Mutations tested in a nanobody against a disulfide oxidoreductase

Target, a disulfide oxidoreductase from Desulfuromonadales (possibly one domain of it): MNLKVNKNMTFKDVLDMGPEVVQVFVKYNMGCVGCAAAKFESIEQGAKAHGVNLDDLLRDLNNALND
Starting nanobody (VHH), numbered sequentially along the chain: QVQLVESGGGLVQAGGSLRLSCTASGRTSSISKMAWFRQAPGKEREFLATVYWRSGRTYYMDSVKGRFTISRDKGKNTVYLQMDSLKPEDTAVYYCTAYESTSSIKRYWGQGTQVTVSS

Every effect reported here rests on an interface score from a structure prediction model, so structures and outcomes alike are computed, not measured.

1. The first mutant carried a single mutation in CDR2, R57W. With R57W adopted, the target was predicted to be held far more weakly, so the start remained the running best. The side chain of the binder's Arg57 had hydrogen-bonded to the backbone of the target's Ala64 and Asn66. The mutant gave no placement firm enough to show what Trp57 did instead. A likely reason is that a bulky, mostly nonpolar ring is a poor substitute for a long, charged side chain rich in hydrogen-bonding groups.

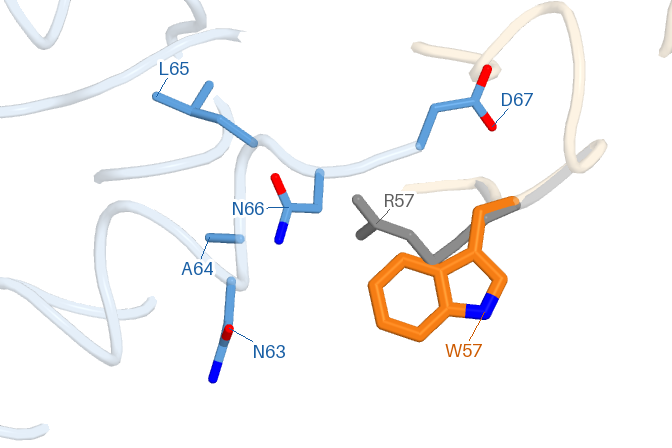
Close-up of R57W laid onto the earlier design's pose, with the old side chain gray, the new one orange, and target residues including Ala64 and Asn66 blue. Each close-up shows one of several predicted models, with close polar atoms joined by dashes; some don't hold up in repeat predictions, and the text doesn't count them.

2. This mutant combined S32N in CDR1, R57I and Y59R in CDR2, and Y99F in CDR3. With these four mutations, the binder was predicted to rank far below the running best, which was still the start. Ser32 had only grazed the target's Asp67, Arg57 had bonded to the Ala64 and Asn66 backbone, Tyr59 had packed against Glu20 and Gln23, and Tyr99 had rested on Met17. No reliable new contacts could be read. R57I removed a charged, hydrogen-bonding side chain, which probably hurt, but the four effects can't be separated.

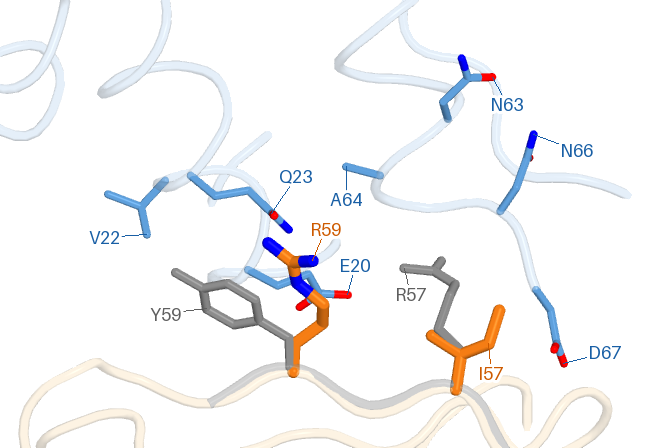
Close-up of Y59R and R57I laid onto the earlier design's pose, near the target's Glu20, Gln23, Ala64 and Asn66.

3. Next came S32H in CDR1 with Y52F, W53N and Y59H in CDR2. Set against the running best, this mutant was predicted to bind about equally well, and the start was kept. His32 gained packing on the target's Met1, and His59 kept its contacts with Glu20 and Gln23 while adding a hydrogen bond to Gln23. Phe52 lost Tyr52's hydrogen bonds to Glu20 and the Ala64 backbone, but still packed on Leu65, Asn66 and Asp67. Asn53, like Trp53, made only slight contact with Asp67. Thr50 and Ser55 each lost some packing. Gains and losses may have offset each other.

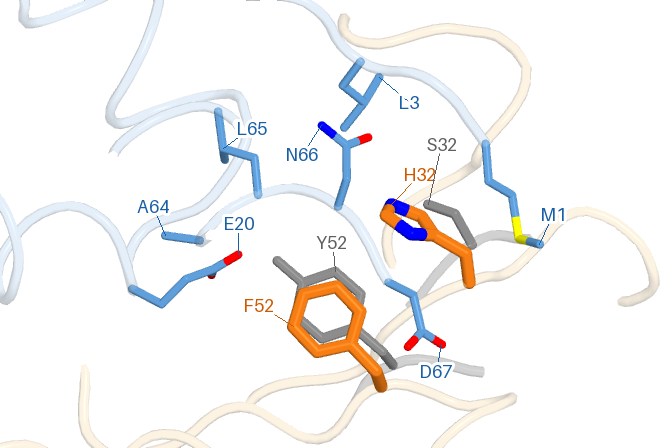
Close-up of Y52F and S32H, with target residues including Met1, Glu20, Leu65 and Asp67.

4. This mutant paired S32F and K33F in CDR1 with T102I and I105V in CDR3. Its predicted binding affinity turned out much lower, leaving the start as the running best. Lys33 had formed a salt bridge with the target's Glu20 and a side-chain hydrogen bond to the Met17 backbone; Phe can supply neither, a plausible source of trouble. Ile105 had packed on Asp16 and Met17, while Thr102 had no steady target contact. The model settled on no dependable pose, so the blame can't be divided among the four.

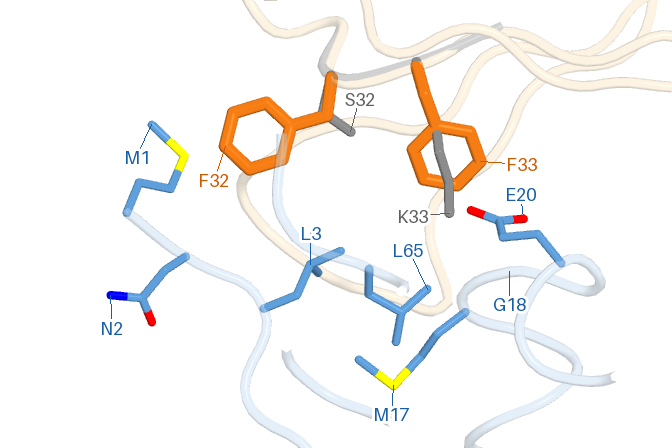
Close-up of K33F and S32F laid onto the earlier design's pose, near target residues including Met1, Met17 and Glu20.

5. Here Y52K in CDR2 was tested alone. With it adopted, the target was predicted to be held about as tightly as before, and the start stayed in place. Tyr52 had packed on Glu20, Leu65, Asn66 and Asp67, with hydrogen bonds to Glu20 and the Ala64 backbone. Lys52 gave up the packing on Leu65 and Asn66 but formed a salt bridge with Glu20 and bonded to the backbone of Ala64 and Asn66. The new charge pairing probably made up for the lost ring.

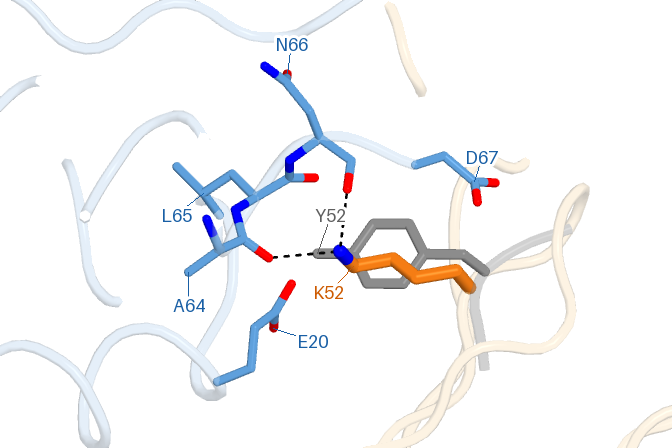
Close-up of Y52K, with the target's Glu20, Ala64, Leu65, Asn66 and Asp67.

6. The mutations were K33R in CDR1, W53I and R57K in CDR2, and R107K in CDR3. With them, the binder was predicted to rank far below the running best, still the start. Three of the four swapped one positively charged residue for another: Lys33 had paired with Glu20, Arg107 with Asp16, and Arg57 had bonded to the backbone of Ala64 and Asn66. Trp53 had only skimmed Asp67. Keeping the charge was evidently not enough for the set as a whole, but with no trustworthy pose, the contacts don't show which swap mattered.

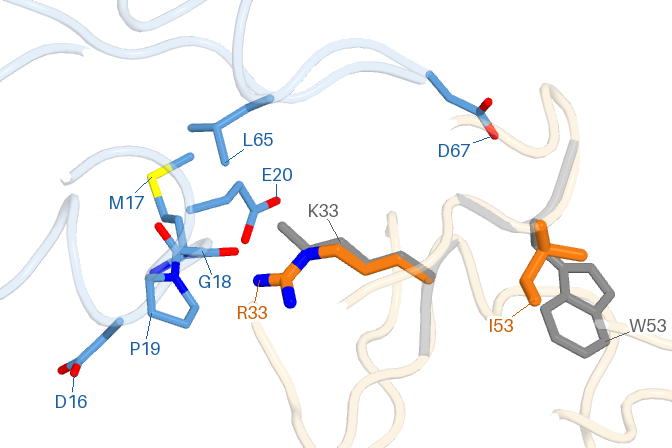
Close-up of K33R and W53I laid onto the earlier design's pose, near target residues including Met17, Glu20 and Asp67.

7. This mutant held T50N, S55K and R57Y in CDR2 plus I105Y in CDR3. Set against the running best, its binding was predicted to be far inferior, so the start carried on. Thr50 had packed on Glu20. Ser55 had packed on Asp67 and hydrogen-bonded to it through both backbone and side chain. Arg57 had held the Ala64 and Asn66 backbone, and Ile105 had packed on Asp16 and Met17. The replacements' contacts couldn't be resolved. Larger side chains at 55 and 105 may have crowded the interface, though neither was tested alone.

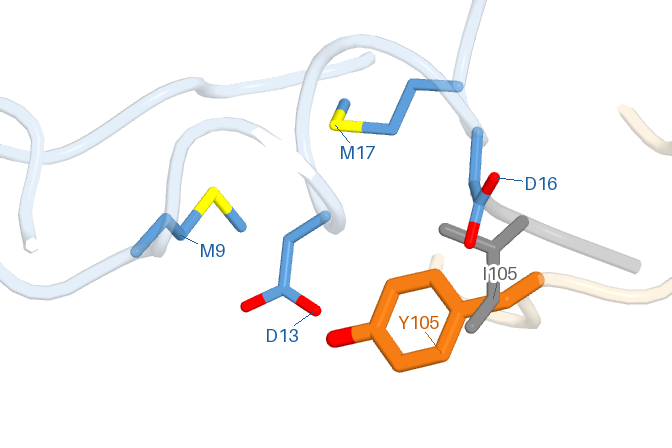
Close-up of I105Y laid onto the earlier design's pose, near the target's Met9, Asp13, Asp16 and Met17.

8. W53T, in CDR2, was a single mutation. Its predicted binding affinity turned out lower, and the start was retained. Both Trp53 and Thr53 made only slight contact with the target's Asp67, so direct contacts don't explain the drop. The whole pose shifted, however: Thr50 lost its packing on Glu20, and Tyr52 lost its hydrogen bond to the Ala64 backbone and its packing on Asn66. The binder's Glu44 gained a salt bridge with the target's Lys39, and Phe47 gained packing on Asp16 and Gly18, without making up the difference.

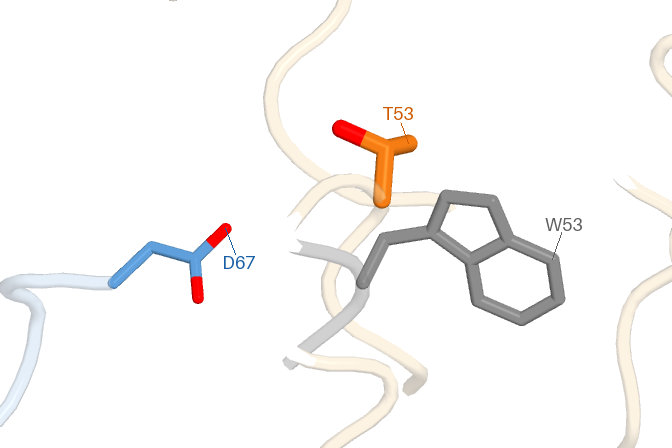
Close-up of W53T, with the target's Asp67.

9. K33E in CDR1 was joined by Y52I, R57L and Y59S in CDR2. With these adopted, the target was predicted to be held far more weakly, and the start remained the running best. Lys33 had paired with the target's Glu20; a glutamate there would put two negative charges close together, a likely penalty. The other three removed Tyr52's ring and hydrogen bonds, Arg57's backbone contacts and Tyr59's packing on Glu20 and Gln23. No settled pose emerged, so the shares remain unknown.

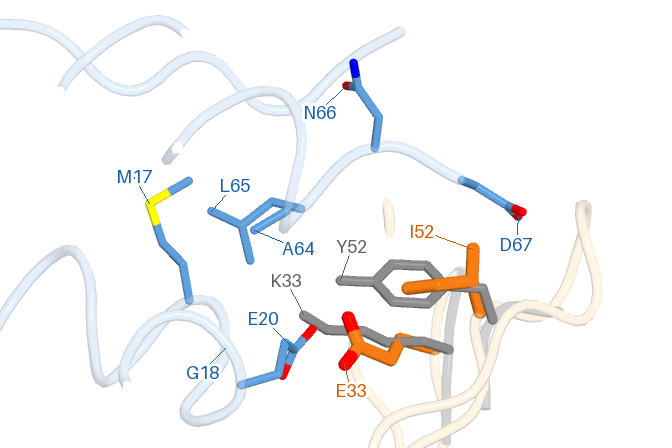
Close-up of Y52I and K33E laid onto the earlier design's pose, near target residues including Met17, Glu20 and Leu65.

10. This mutant brought together S55Y and Y59F in CDR2 with T102S and R107Y in CDR3. The binder was predicted to rank far below the running best, which didn't change. Arg107 had made a salt bridge with the target's Asp16, and an uncharged tyrosine can't replace that, a probable contributor. Ser55 had been bonded to and packed on Asp67, Tyr59 had packed on Glu20 and Gln23, and Thr102 had no steady contact. The new interface was too uncertain to assign the loss to any one mutation.

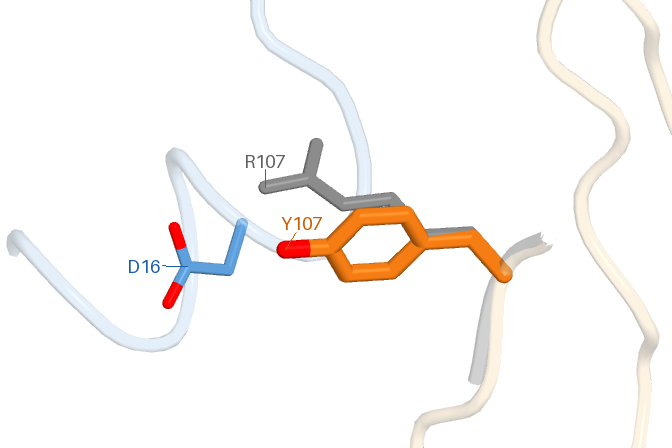
Close-up of R107Y laid onto the earlier design's pose, near the target's Asp16.

11. K33N in CDR1, Y52K and Y59K in CDR2, and T102V in CDR3 were combined. Set against the running best, the mutant was predicted to be far inferior, so the start was kept. Y52K alone had been neutral, which points toward its companions or their combination. K33N removed the charge that had paired with Glu20, and Y59K replaced a ring packed on Glu20 and Gln23. Losing the charge at 33 may have hurt, but there was no clear pose to confirm it.

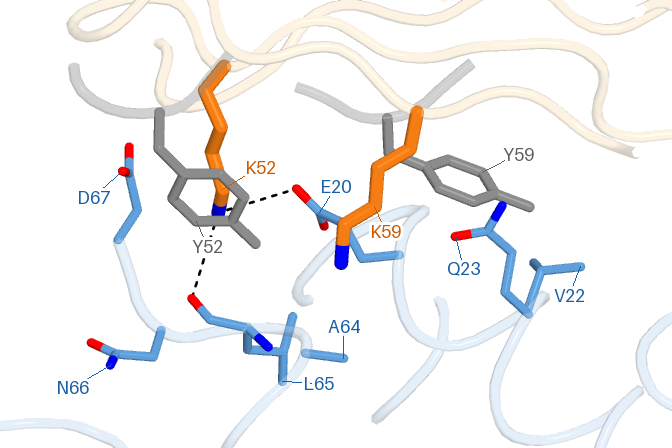
Close-up of Y52K and Y59K, with target residues including Glu20, Gln23, Leu65 and Asp67.

12. R57F, in CDR2, was made alone. The predicted binding affinity turned out much lower, and the start still stood. As before, what disappeared was Arg57's side-chain hydrogen bonding to the backbone of the target's Ala64 and Asn66. Phe57 has no polar group to offer in return, the likeliest reason for the fall, although its own contacts couldn't be placed with confidence.

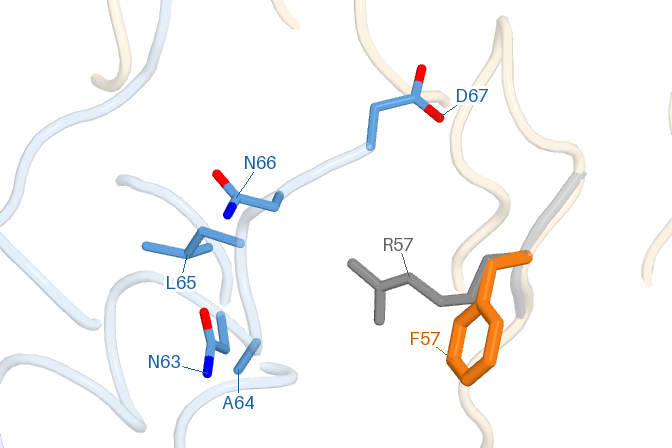
Close-up of R57F laid onto the earlier design's pose, near target residues including Ala64 and Asn66.

13. Here Y52M and Y59R in CDR2 were combined with Y99W and S101T in CDR3. With all four adopted, the target was predicted to be held far more weakly, and the running best was unchanged. Tyr52 and Tyr59 had both packed on Glu20, Tyr52 also reaching Leu65, Asn66 and Asp67, and Tyr59 reaching Gln23. Tyr99 had packed on Met17, while Ser101 had no steady contact. Losing two aromatic rings from CDR2 may have cost packing, but no mutation was isolated and the new pose was unclear.

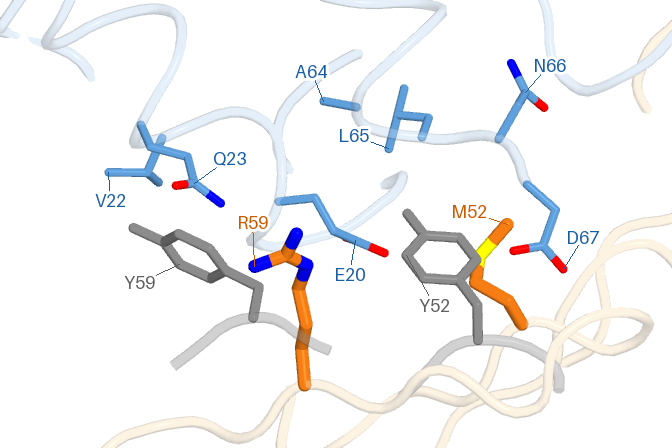
Close-up of Y52M and Y59R, with target residues including Glu20, Gln23, Leu65 and Asp67.

14. The set was Y52F, R54H and S55D in CDR2, with S104D in CDR3. The binder was predicted to rank far below the running best, so the start was kept. Ser55 had hydrogen-bonded to the target's Asp67, and placing an aspartate there probably set like charges against each other. Arg54 had bonded to Asp67 through its backbone, and Ser104 had lightly touched Met17. Y52F had already appeared in a neutral set, so it is a less obvious suspect, but the model gave no firm contacts to settle the matter.

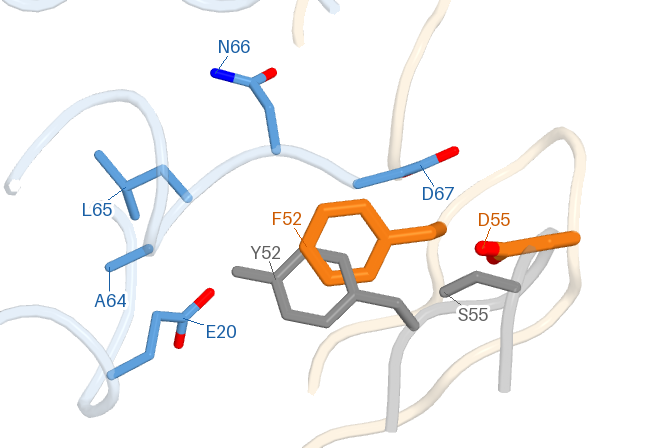
Close-up of Y52F and S55D, with target residues including Glu20, Leu65 and Asp67.

15. S32A in CDR1, Y59F in CDR2, and S101A and I105V in CDR3 made up this mutant. Set against the running best, its binding was predicted to be superior, so all four mutations were carried forward. Phe59 kept the packing on Glu20 and Gln23 and added Val22, where a less polar ring plausibly fits well. Val105 still packed on Met17 but left Asp16. Lys33 gained packing on Glu20 and a bond to the Leu65 backbone, while Tyr52 lost its contacts with Glu20 and Leu65. Neither Ala32 nor Ala101 had steady contact. The gain belongs to the set.

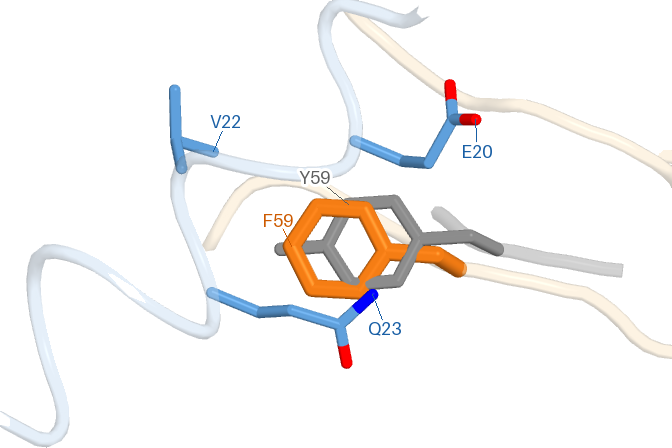
Close-up of Y59F, with the target's Glu20, Val22 and Gln23.

16. Starting from that new running best, this mutant reversed three mutations, with F59Y in CDR2 and A101S and V105I in CDR3, and added R107L in CDR3. Predicted binding affinity turned out much lower, and the running best was kept. Tyr59 lost the contact with Val22, while Ile105 regained Asp16. Tyr52 recovered Glu20 and Leu65, but Lys33 lost its newer contacts. Leu107 had no steady contact where Arg107 had paired with Asp16; losing that salt bridge probably mattered, though the reversals came with it.

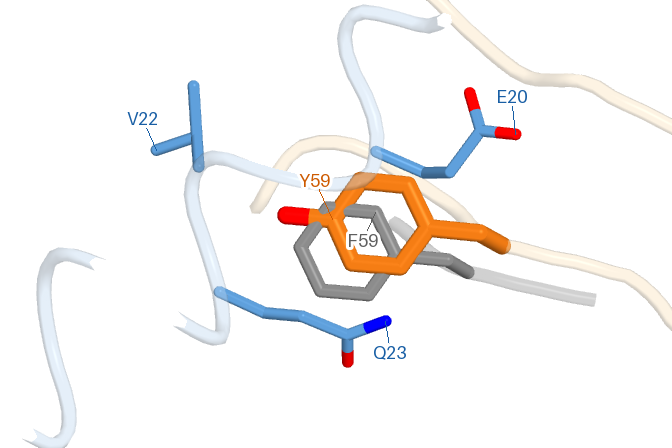
Close-up of F59Y, with the target's Glu20, Val22 and Gln23.

17. T50F, in CDR2, was tested alone. With it adopted, the target was predicted to be held far more weakly, so the running best stayed. In that design, Thr50 packed on the target's Glu20 and hydrogen-bonded to it. Phenylalanine is much larger and can't make that side-chain hydrogen bond, which together may explain the loss. Where Phe50 would sit was not predicted reliably.

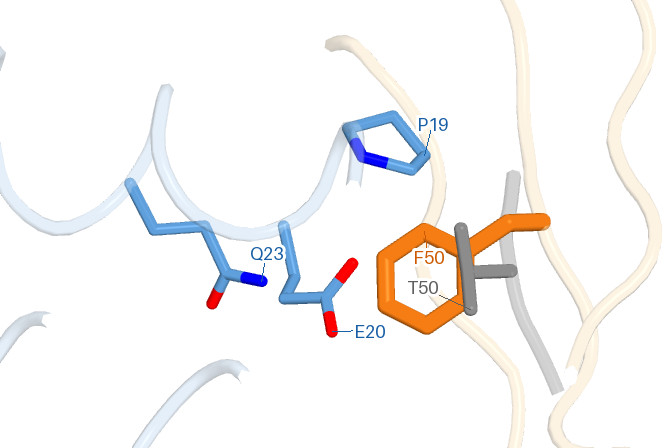
Close-up of T50F, with the target's Pro19, Glu20 and Gln23.

18. This mutant contained S55D and F59W in CDR2, with S103R and V105I in CDR3. The binder was predicted to rank far below the running best, which again was retained. Ser55 had bonded to the target's Asp67, so the added negative charge was a likely problem. Phe59 had packed on Glu20, Val22 and Gln23, Val105 on Met17, and Ser103 on nothing steadily. Trp59 may have been too large, but without a dependable pose the causes stay tangled.

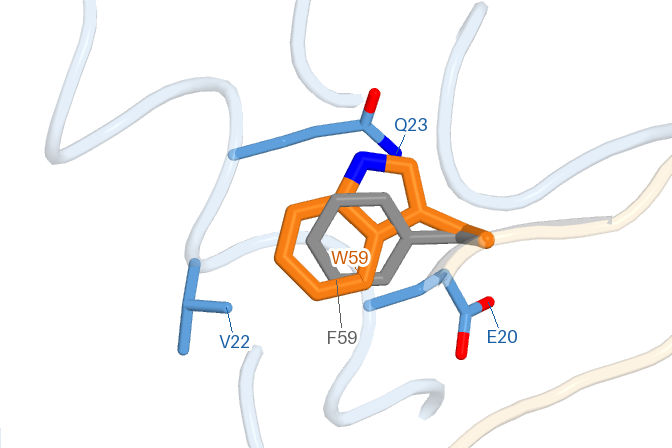
Close-up of F59W laid onto the earlier design's pose, near the target's Glu20, Val22 and Gln23.

19. Y52F, in CDR2, was made alone on the running best. Set against it, the mutant was predicted to be superior, and Y52F was carried forward. Tyr52 had bonded to the Ala64 backbone and packed on Asn66 and Asp67. Phe52 gave up that hydrogen bond but packed on Glu20, Leu65, Asn66 and Asp67. The broader packing of a less polar ring probably outweighed the lost bond.

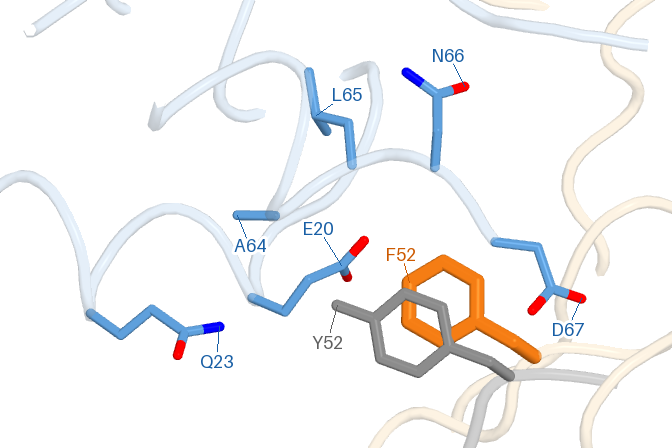
Close-up of Y52F, with target residues including Glu20, Leu65, Asn66 and Asp67.

The overall best was therefore the start plus S32A, Y52F, Y59F, S101A and I105V. It was predicted to bind far better than the start, with moderate confidence in the modelled interface.

Final design: QVQLVESGGGLVQAGGSLRLSCTASGRTSSIAKMAWFRQAPGKEREFLATVFWRSGRTFYMDSVKGRFTISRDKGKNTVYLQMDSLKPEDTAVYYCTAYEATSSVKRYWGQGTQVTVSS

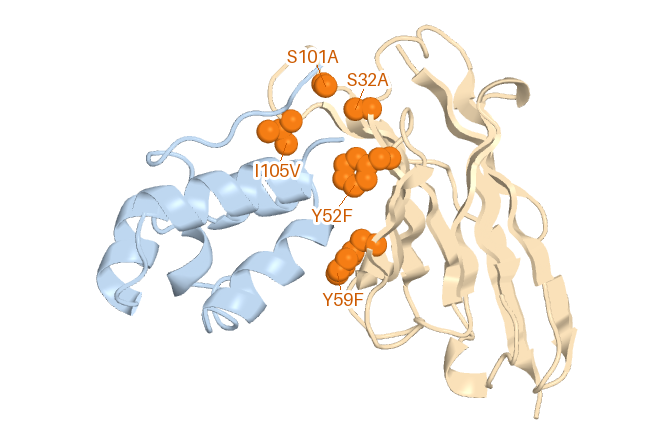
The whole final complex, with the target pale blue, the binder pale orange, and side chains that differ from the start shown as orange spheres.

What does this target want from a binder? The predictions favor keeping Arg57, whose side chain reaches the target's backbone near its C-terminal end: Trp and Phe each failed alone, and sets containing Lys, Ile, Leu or Tyr also fell sharply. They also favor Lys33 facing Glu20 and Arg107 facing Asp16. Every set that changed either one did much worse, even with the charge kept, though neither position was tested alone.

At 52, an aromatic side chain that packs broadly looks best. Phe won in the final background, and Lys was tolerated in the original one. At 59, Phe against Glu20, Val22 and Gln23 belonged to an improving set and His to a neutral one, while Arg, Lys, Ser and Trp appeared only in sets that fell. Small Thr50 suits its place by Glu20, where Phe was poor. Ser55 is best left beside Asp67, since sets with Asp, Lys or Tyr there all dropped. Trp53 seems worth keeping despite its slight contact: Thr alone was worse, though Asn passed in a neutral set. At 105, a modest nonpolar side chain such as Val suits Met17.

Above all, the predictions advise against negative charge at 33 or 55, close to the target's own acids, and against bulky aromatics at 50 or 57.